Mutations in a minibinder against ribosomal protein uL24

The target is the bacterial large ribosomal subunit protein uL24: MTDNKKKSLHVKTGDRVIVTAGKDKGKTGNVKKAIPSEAKVIVEGVNMVTKAQKANPMLGIQGGLNKIEAPLDSSNVMVVCPSCEKPTRVGHEVKDGKKVRVCKKCGETLDV

The starting design is a helical minibinder of 67 residues: SFDERAFRILLRIFREIIRAKYISERDLEAYIRLFERIYRRMKDKDYRDRLEVQINILRRMLRRLQQ

Computed backbone of the complex, before any changes:
Amino acid sequence: MTDNKKKSLHVKTGDRVIVTAGKDKGKTGNVKKAIPSEAKVIVEGVNMVTKAQKANPMLGIQGGLNKIEAPLDSSNVMVVCPSCEKPTRVGHEVKDGKKVRVCKKCGETLDV
Amino acid sequence: SFDERAFRILLRIFREIIRAKYISERDLEAYIRLFERIYRRMKDKDYRDRLEVQINILRRMLRRLQQ
């Protein structure tokens, strides 16, 4: 858990992450959406569930079963650094007056 | 494979761009076009996902240079 209160995650939309725990442990994927308010992320191809879609004849929707990525607890993913290609914890630096994430393994920035 | 070899080359270039003290807008645009051309030819989803992250980072760098 980060020391930042509430709406800050170590993971952002567009990051590549690896799942560190649970049924999808070891899987990698790109983050489709970060949900800081719930401390969750949606990762492509990870935590797949089947969701029923209700039929709506007025809109031409027949209904059925859809597979979608369900939100995943952000504590169960690590960022994969695009420079060193390794799972890493994130550090922070101030750059141009903005706090940016850096890779703790190779030191390269994760934000530009 | 093509995807693996191409990714290794592009990763080396990506690291050089990130570490560079200076890169011109023109050069960065040229690198982005190269990365995107290779991306369109790649078939392996894992390599495509990895390269996509790099391309998005380079595009953000370009936007900052254009400010």
């Amino acid at each position: 858990m980060t020391d930042n209160k509430k709406k800050s995650l170590h993971v952002k939309t567009g990051d590549r992450v690896i799942v560190t725990a649970g049924k999808d442990k070891g899987k990698t994927g790109n983050v489709k959406k970060a949900i800081p308010s719930e401390a969750k992320v949606i990762v492509e191809g990870v935590n797949m569930v089947t969701k029923a879609q209700k039929a709506n004849p007025m809109l031409g929707i027949q209904g059925g079963l859809n597979k979608i990525e369900a939100p995943l607890d952000s504590s169960n993913v690590m960022v994969v650094c695009p420079s060193c290609e390794k799972p890493t914890r994130v550090g922070h630096e101030v750059k141009d007056g903005k706090k940016v994430r850096v890779c703790k393994k190779c030191g390269e920035t994760l934000d530009v | 494979s093509f995807d693996e070899r191409a990714f290794r080359i592009l990763l080396r270039i990506f690291r050089e761009i990130i570490r560079a003290k200076y890169i011109s807008e023109r050069d960065l645009e040229a690198y982005i076009r190269l990365f995107e051309r290779i991306y369109r030819r790649m078939k392996d989803k894992d390599y495509r996902d990895r390269l996509e992250v790099q391309i998005n980072i380079l595009r953000r760098m370009l936007r900052r240079l254009q400010q």

The site on the target combines strand residues G14, D15, R16, T28 and N30 with loop residues P82, S83, C84, E85, E108, L110 and V112. The binder meets it with helices 1 and 3. Each variant is made from, and compared with, the working design, meaning the best design so far. Every structure here, and every gain, loss or lack of change in affinity, is estimated by computation rather than measured.

1. What does F7S do in helix 1? Predicted affinity decreases sharply. The binder's F7 rests its ring against target E85, and with serine there the binder cannot be placed reliably on the target. Serine is small and polar, so it probably cannot replace the broad surface that the ring lays against the glutamate.

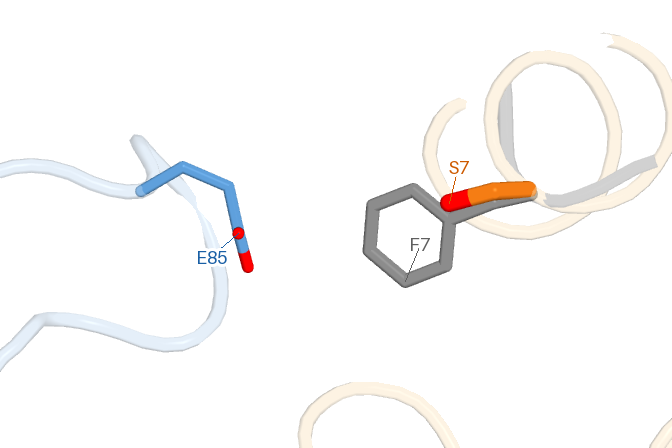
F7S beside target E85, with the variant laid onto the earlier pose, the old side chain in gray, the new one in orange and the target residue in blue. These views use one predicted model apiece and draw its polar contacts as dashes; the discussion ignores those that don't recur across predictions.

2. How does I18L, further along helix 1, compare? It comes out behind in the prediction. I18 only grazes target E108, and leucine makes similarly faint contact with target S83 and E108. The mutation moves a branch in the side chain without changing its size, and the contacts do not explain the loss.

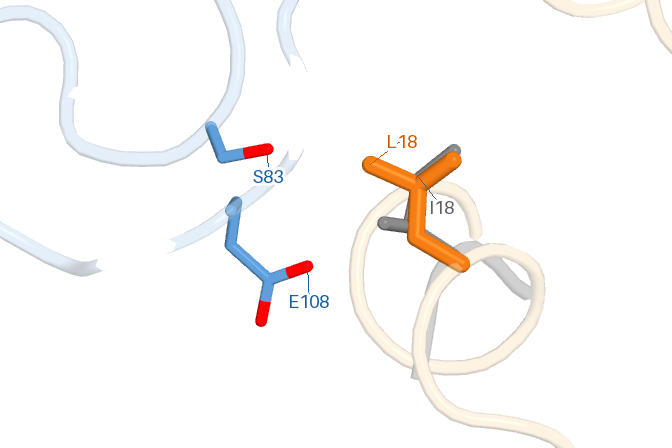
I18L with target S83 and E108.

3. What happens when R19L in helix 1 is paired with R60L in helix 3? The variant is expected to be a much weaker binder. R19 forms a salt bridge with target E108, while R60 merely brushes target V112. With leucine at both positions, no dependable binding arrangement emerges. Losing the salt bridge is the likelier cause, although the pair does not separate the two effects.

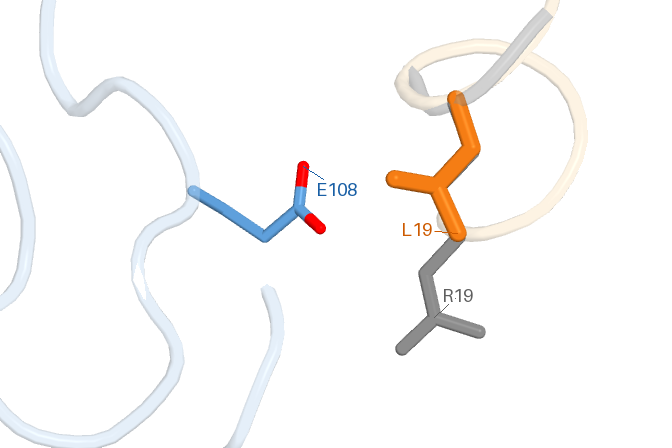
R19L near target E108, with the variant laid onto the earlier pose.

4. What is the effect of D49G and E52M, both in helix 3? Predicted affinity increases. D49 hydrogen-bonds through its backbone to target N30, but holds a negative charge near target E44. Glycine keeps the backbone bond and removes that charge. Position 52 lightly touches target N30 before and after, and the binder's D46 gains a hydrogen bond to target T28. Relief of charge repulsion is a plausible reason, though neither mutation can be credited alone. Both enter the working design.

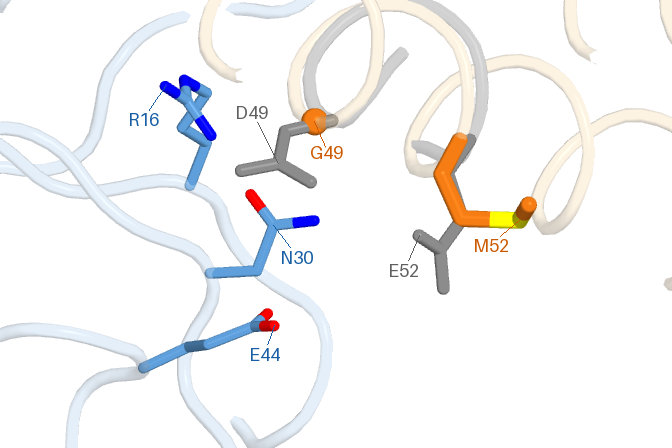
D49G and E52M with target R16, N30 and E44.

5. Does I57L in helix 3 make a difference? Yes, it gives a better predicted binder. Isoleucine and leucine both sit against target P82 and V112, so the partners are unchanged. Leucine may fit this nonpolar patch more comfortably, and it generally favors a helix more than isoleucine does, but the contacts alone do not settle the reason. L57 is carried forward.

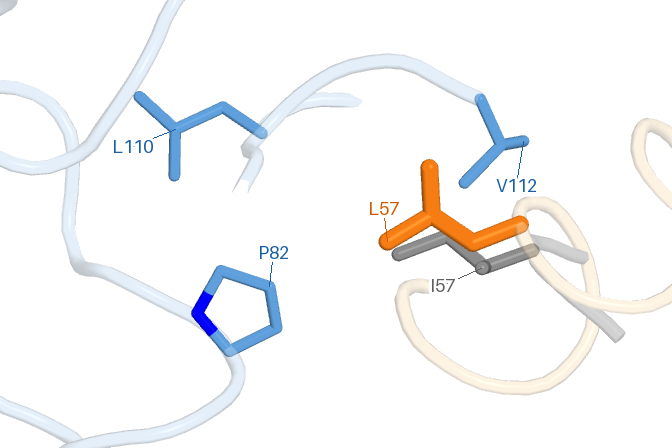
I57L among target P82, L110 and V112.

6. How does the design fare with R19I? It falls far behind in the prediction. The arginine's salt bridge to target E108 gives way to a glancing contact from isoleucine, which has no charge to offer the carboxylate. As a single mutation, this points to the salt bridge as an important anchor and supports the same reading of variant 3.

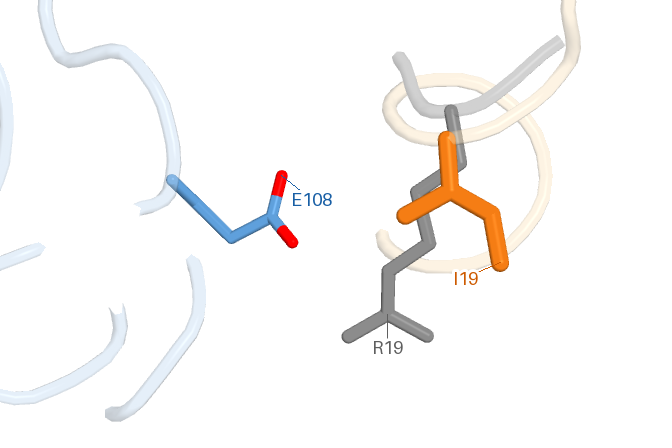
R19I beside target E108.

7. What follows from L11M in helix 1 together with R50K in helix 3? Predicted affinity drops steeply. L11 lies against target S83 and E85, while R50 lies along target R16 and forms a salt bridge with target E85. The variant has no well-defined position on the target. Both mutations preserve chemical class, so shape or reach may matter at one or both positions, but their effects cannot be told apart.

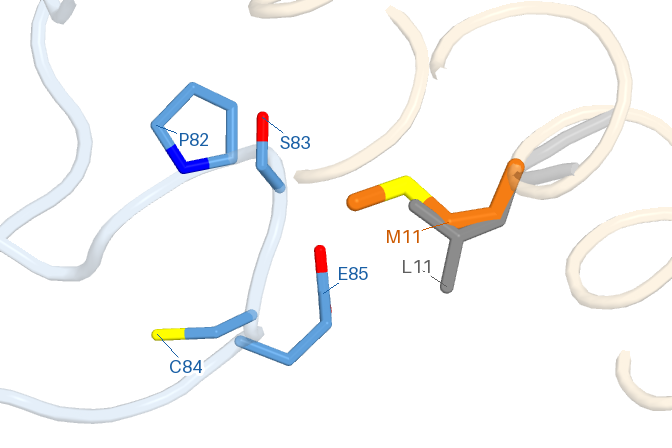
L11M with target P82, S83, C84 and E85, the variant superimposed on the earlier pose.

8. What if helix 1 takes both R15M and R19H? The result is a far poorer predicted binder. In the working design, R15 donates a hydrogen bond to the backbone of target S83, and R19 pairs with target E108. The variant's placement is too uncertain for new contacts to be read. Methionine's side chain cannot donate that bond, and histidine is shorter than arginine and mostly uncharged, so either mutation could contribute.

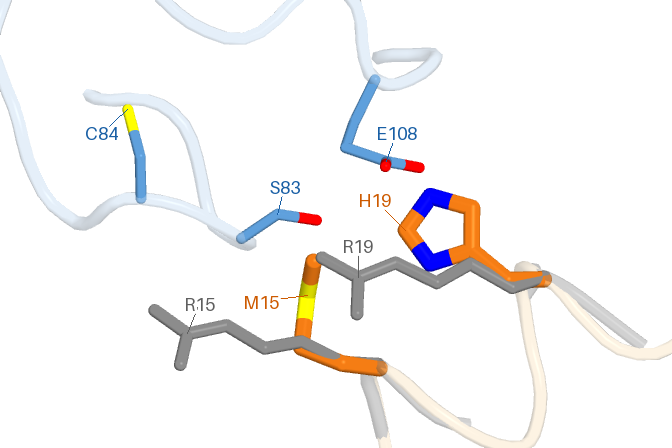
R15M and R19H near target S83, C84 and E108, with the variant laid onto the earlier pose.

9. Where do F14H in helix 1 and R50N in helix 3 leave the design? It is expected to bind much more weakly. F14 presses on target P82, and R50 contacts target R16 and E85, but the variant settles into no trustworthy pose. Histidine is a more polar partner for proline, and asparagine cannot form a salt bridge. This pair alone does not show how the loss divides between them.

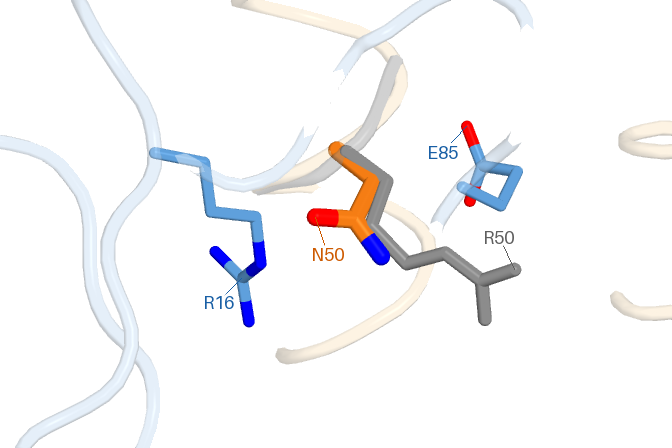
R50N with target R16 and E85, the variant superimposed on the earlier pose.

10. What does Q54K do in helix 3? The variant comes out ahead in the prediction. Q54 hydrogen-bonds to the backbone of target P82. Lysine keeps that bond, packs against the proline and adds a salt bridge to target E85. Its long carbon chain and charged tip seem well suited to a proline with an acidic neighbor, apparently outweighing the packing lost between binder L11 and target S83 and between binder V53 and target P82. K54 joins the working design.

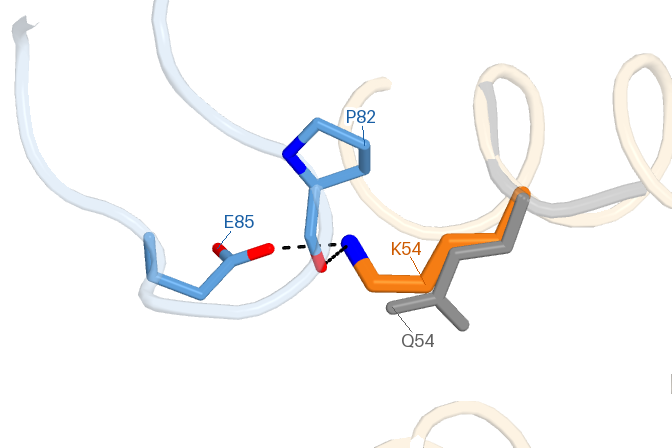
Q54K beside target P82 and E85.

11. How do M52R and K54Y perform together? Predicted affinity decreases greatly. M52 only skims target N30, whereas K54 engages both P82 and E85 of the target. No reliable pose is found for the variant. Replacing lysine with a bulky, neutral ring rules out its salt bridge and is the more obvious suspect, though the new arginine may also play a part.

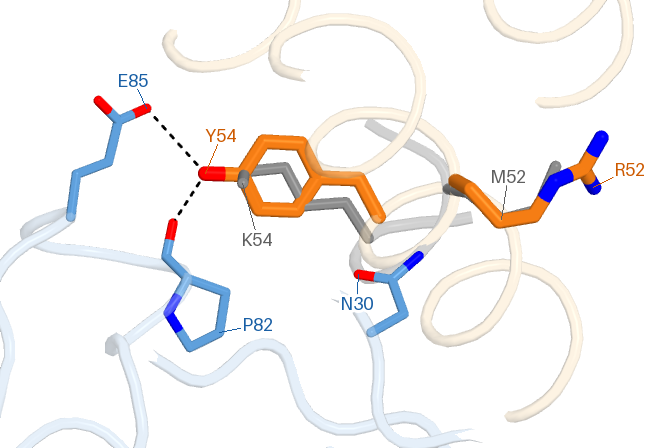
K54Y and M52R with target N30, P82 and E85.

12. What comes of L57V? It makes a poorer predicted binder. Leucine spans target P82 and V112, but valine reaches only V112, and the binder's R60 also loses its packing against that residue. The shorter side chain probably underfills the patch. Since isoleucine also trails leucine here, branching right next to the backbone may be a further disadvantage.

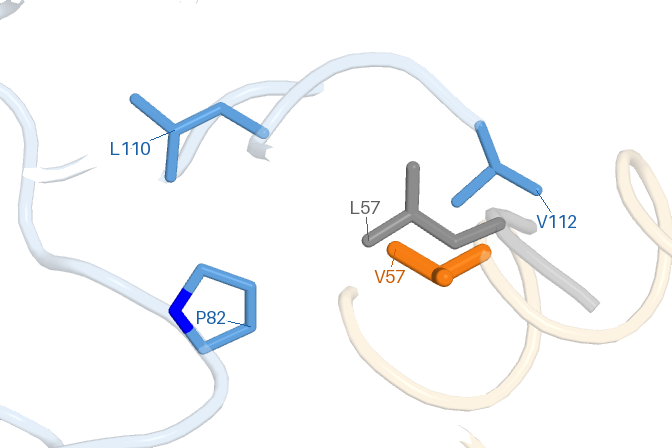
L57V among target P82, L110 and V112.

13. What does R50N do by itself? This variant is expected to be a weaker binder. Asparagine still lies against target R16, but the salt bridge to target E85 becomes a hydrogen bond, and binder V53 no longer packs against target R16. A neutral amide seems to be only a partial substitute for arginine. The loss is milder than in variant 9, suggesting that F14H contributed there, although the working design has since gained K54.

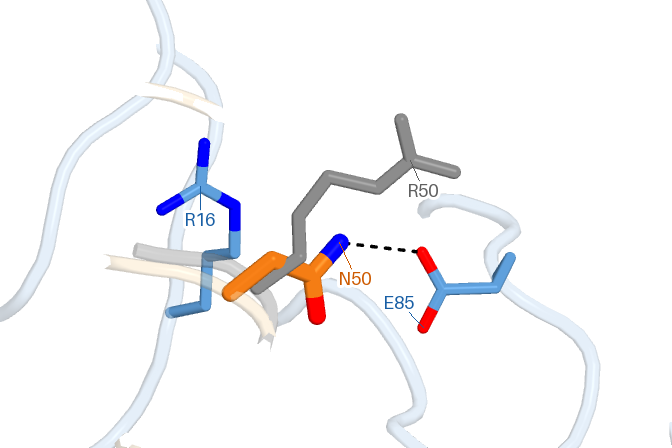
R50N with target R16 and E85.

14. How does the combination of R15E and R50K turn out? It trails by a wide margin in the prediction. R15 bonds to the backbone of target S83 and R50 bridges to target E85, while the variant's contacts cannot be assigned with confidence. Glutamate cannot donate a hydrogen bond to a backbone carbonyl, and it brings negative charge toward acidic loops. However, R50K also appears in variant 7 and could share the blame in both.

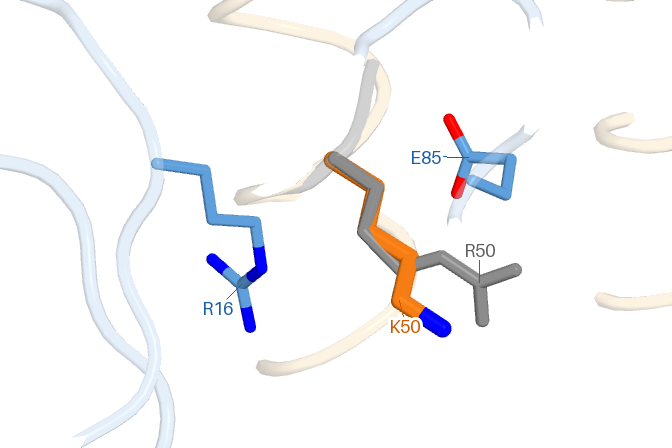
R50K near target R16 and E85, with the variant laid onto the earlier pose.

15. What happens with F14M and R19L in helix 1? Predicted affinity falls a long way. The mutations remove the ring that meets target P82 and the charge that meets target E108, and the binder's position becomes uncertain. Variant 6 suggests that losing R19 could be enough, so little can be concluded about methionine at position 14.

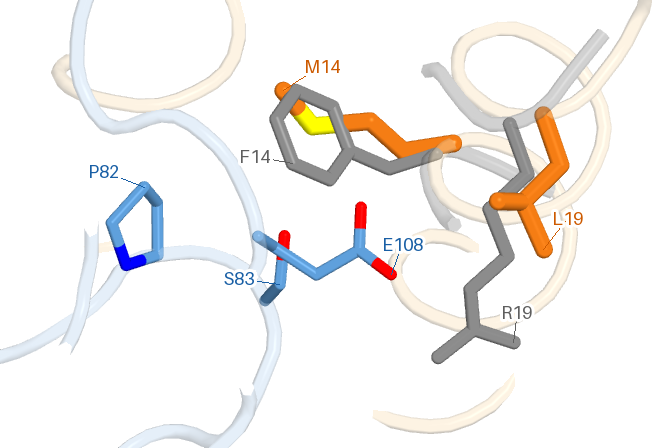
F14M and R19L with target P82, S83 and E108, the variant superimposed on the earlier pose.

16. What is the effect of F14Y, which adds a hydroxyl to the ring? The variant is a much poorer predicted binder. Phenylalanine packs against target P82, but tyrosine instead touches and hydrogen-bonds to target S83, and the binder shifts. R15 moves its hydrogen bond from the backbone of target S83 to that of C84, R19 loses target E108, and G49 loses target N30. V53 gains packing on target P82, but R50 now sits near the like charge of target R16. Satisfying the hydroxyl may draw the whole interface out of register.

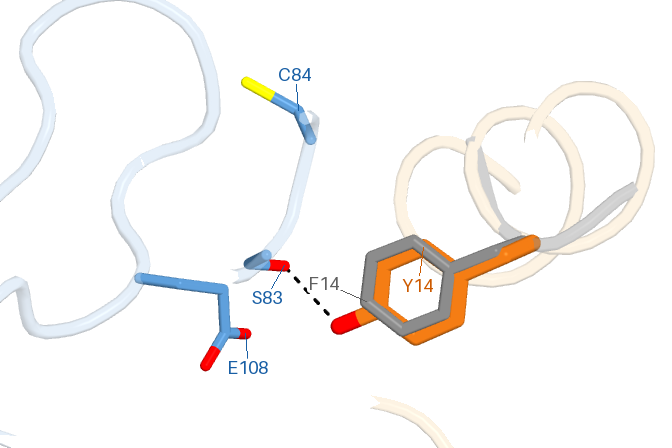
F14Y with target S83, C84 and E108, the old binder laid onto the new pose.

17. What do D27T in helix 2 and R48K in helix 3 do? Predicted affinity stays about the same. Neither position makes a lasting contact with the target before or after mutation, which probably explains the tolerance. The working design keeps D27 and R48.

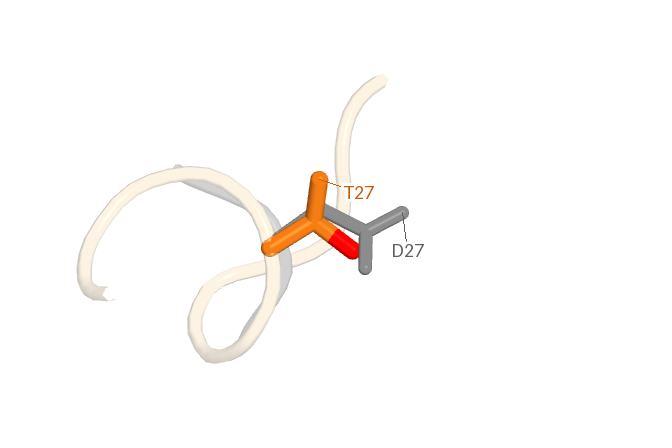
D27T, with no target residue close enough to be drawn.

18. How does F14H fare alongside M61L in helix 3? The pair is expected to give a far weaker binder. Position 14 trades packing on target P82 for a hydrogen bond to target S83, and position 61 loses its hold on target V112. The binder shifts much as in variant 16: R15 moves from target S83 to C84, R50 nears the charge of target R16, and the links from R19 to target E108 and from G49 to target N30 disappear. The resemblance suggests that a polar ring at position 14 promotes the shift, though M61L may add to the loss.

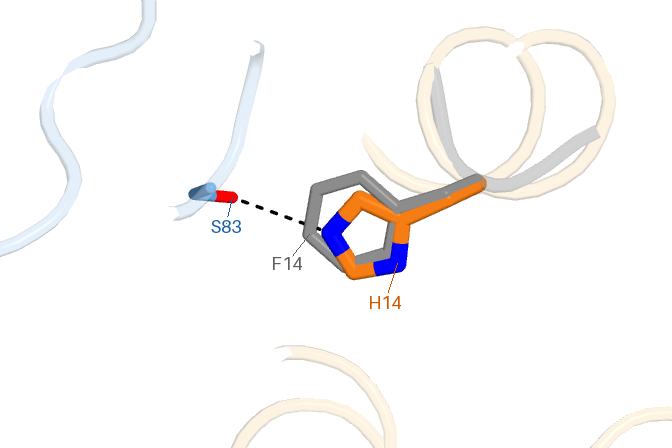
F14H beside target S83, the old binder laid onto the new pose.

The best design overall carries D49G, E52M, Q54K and I57L. It comes out far ahead of the starting design in the prediction, and its interface is modelled with confidence. Its sequence is: SFDERAFRILLRIFREIIRAKYISERDLEAYIRLFERIYRRMKDKDYRGRLMVKINLLRRMLRRLQQ

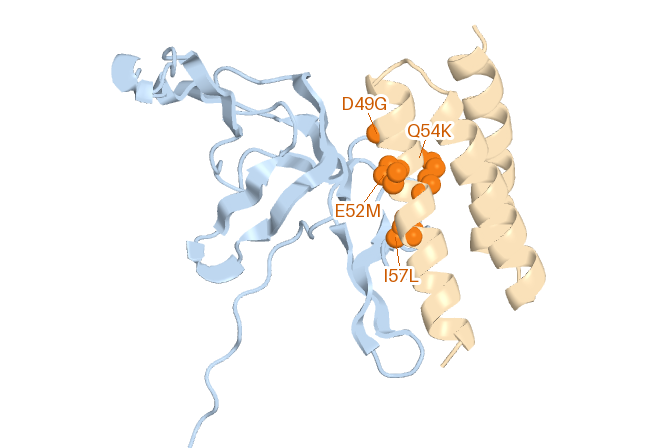
The whole final complex, with the target in pale blue, the binder in pale orange and the side chains that differ from the start as orange spheres.

Against this site, the predictions favor nonpolar packing around target P82 and V112, bordered by positive side chains that reach target E85 and E108. On binder helix 1, that means phenylalanine at 14 against target P82 and arginine at 19 paired with target E108. A large side chain such as phenylalanine at 7 covers target E85, and isoleucine is preferred to leucine at 18. L11 against target E85 and R15 on the backbone of target S83 also look worth keeping, though they are mutated only in pairs.

On binder helix 3, the predictions favor arginine at 50 and lysine at 54 for target E85, and leucine at 57 to span target P82 and V112. Glycine at 49 and methionine at 52 are favored as a pair, keeping the backbone bond to target N30 with no acid beside target E44. The binder's D46 and V53 meet target R16, while its R60, M61 and R64 gather around target V112, although their separate contributions are untested.

The changes to avoid, by these predictions, are removing the positive charges that face the target's glutamates, shrinking the side chains at binder positions 7 and 57, and placing a hydrogen-bonding ring at position 14, where a new bond to target S83 comes with contacts lost across the interface.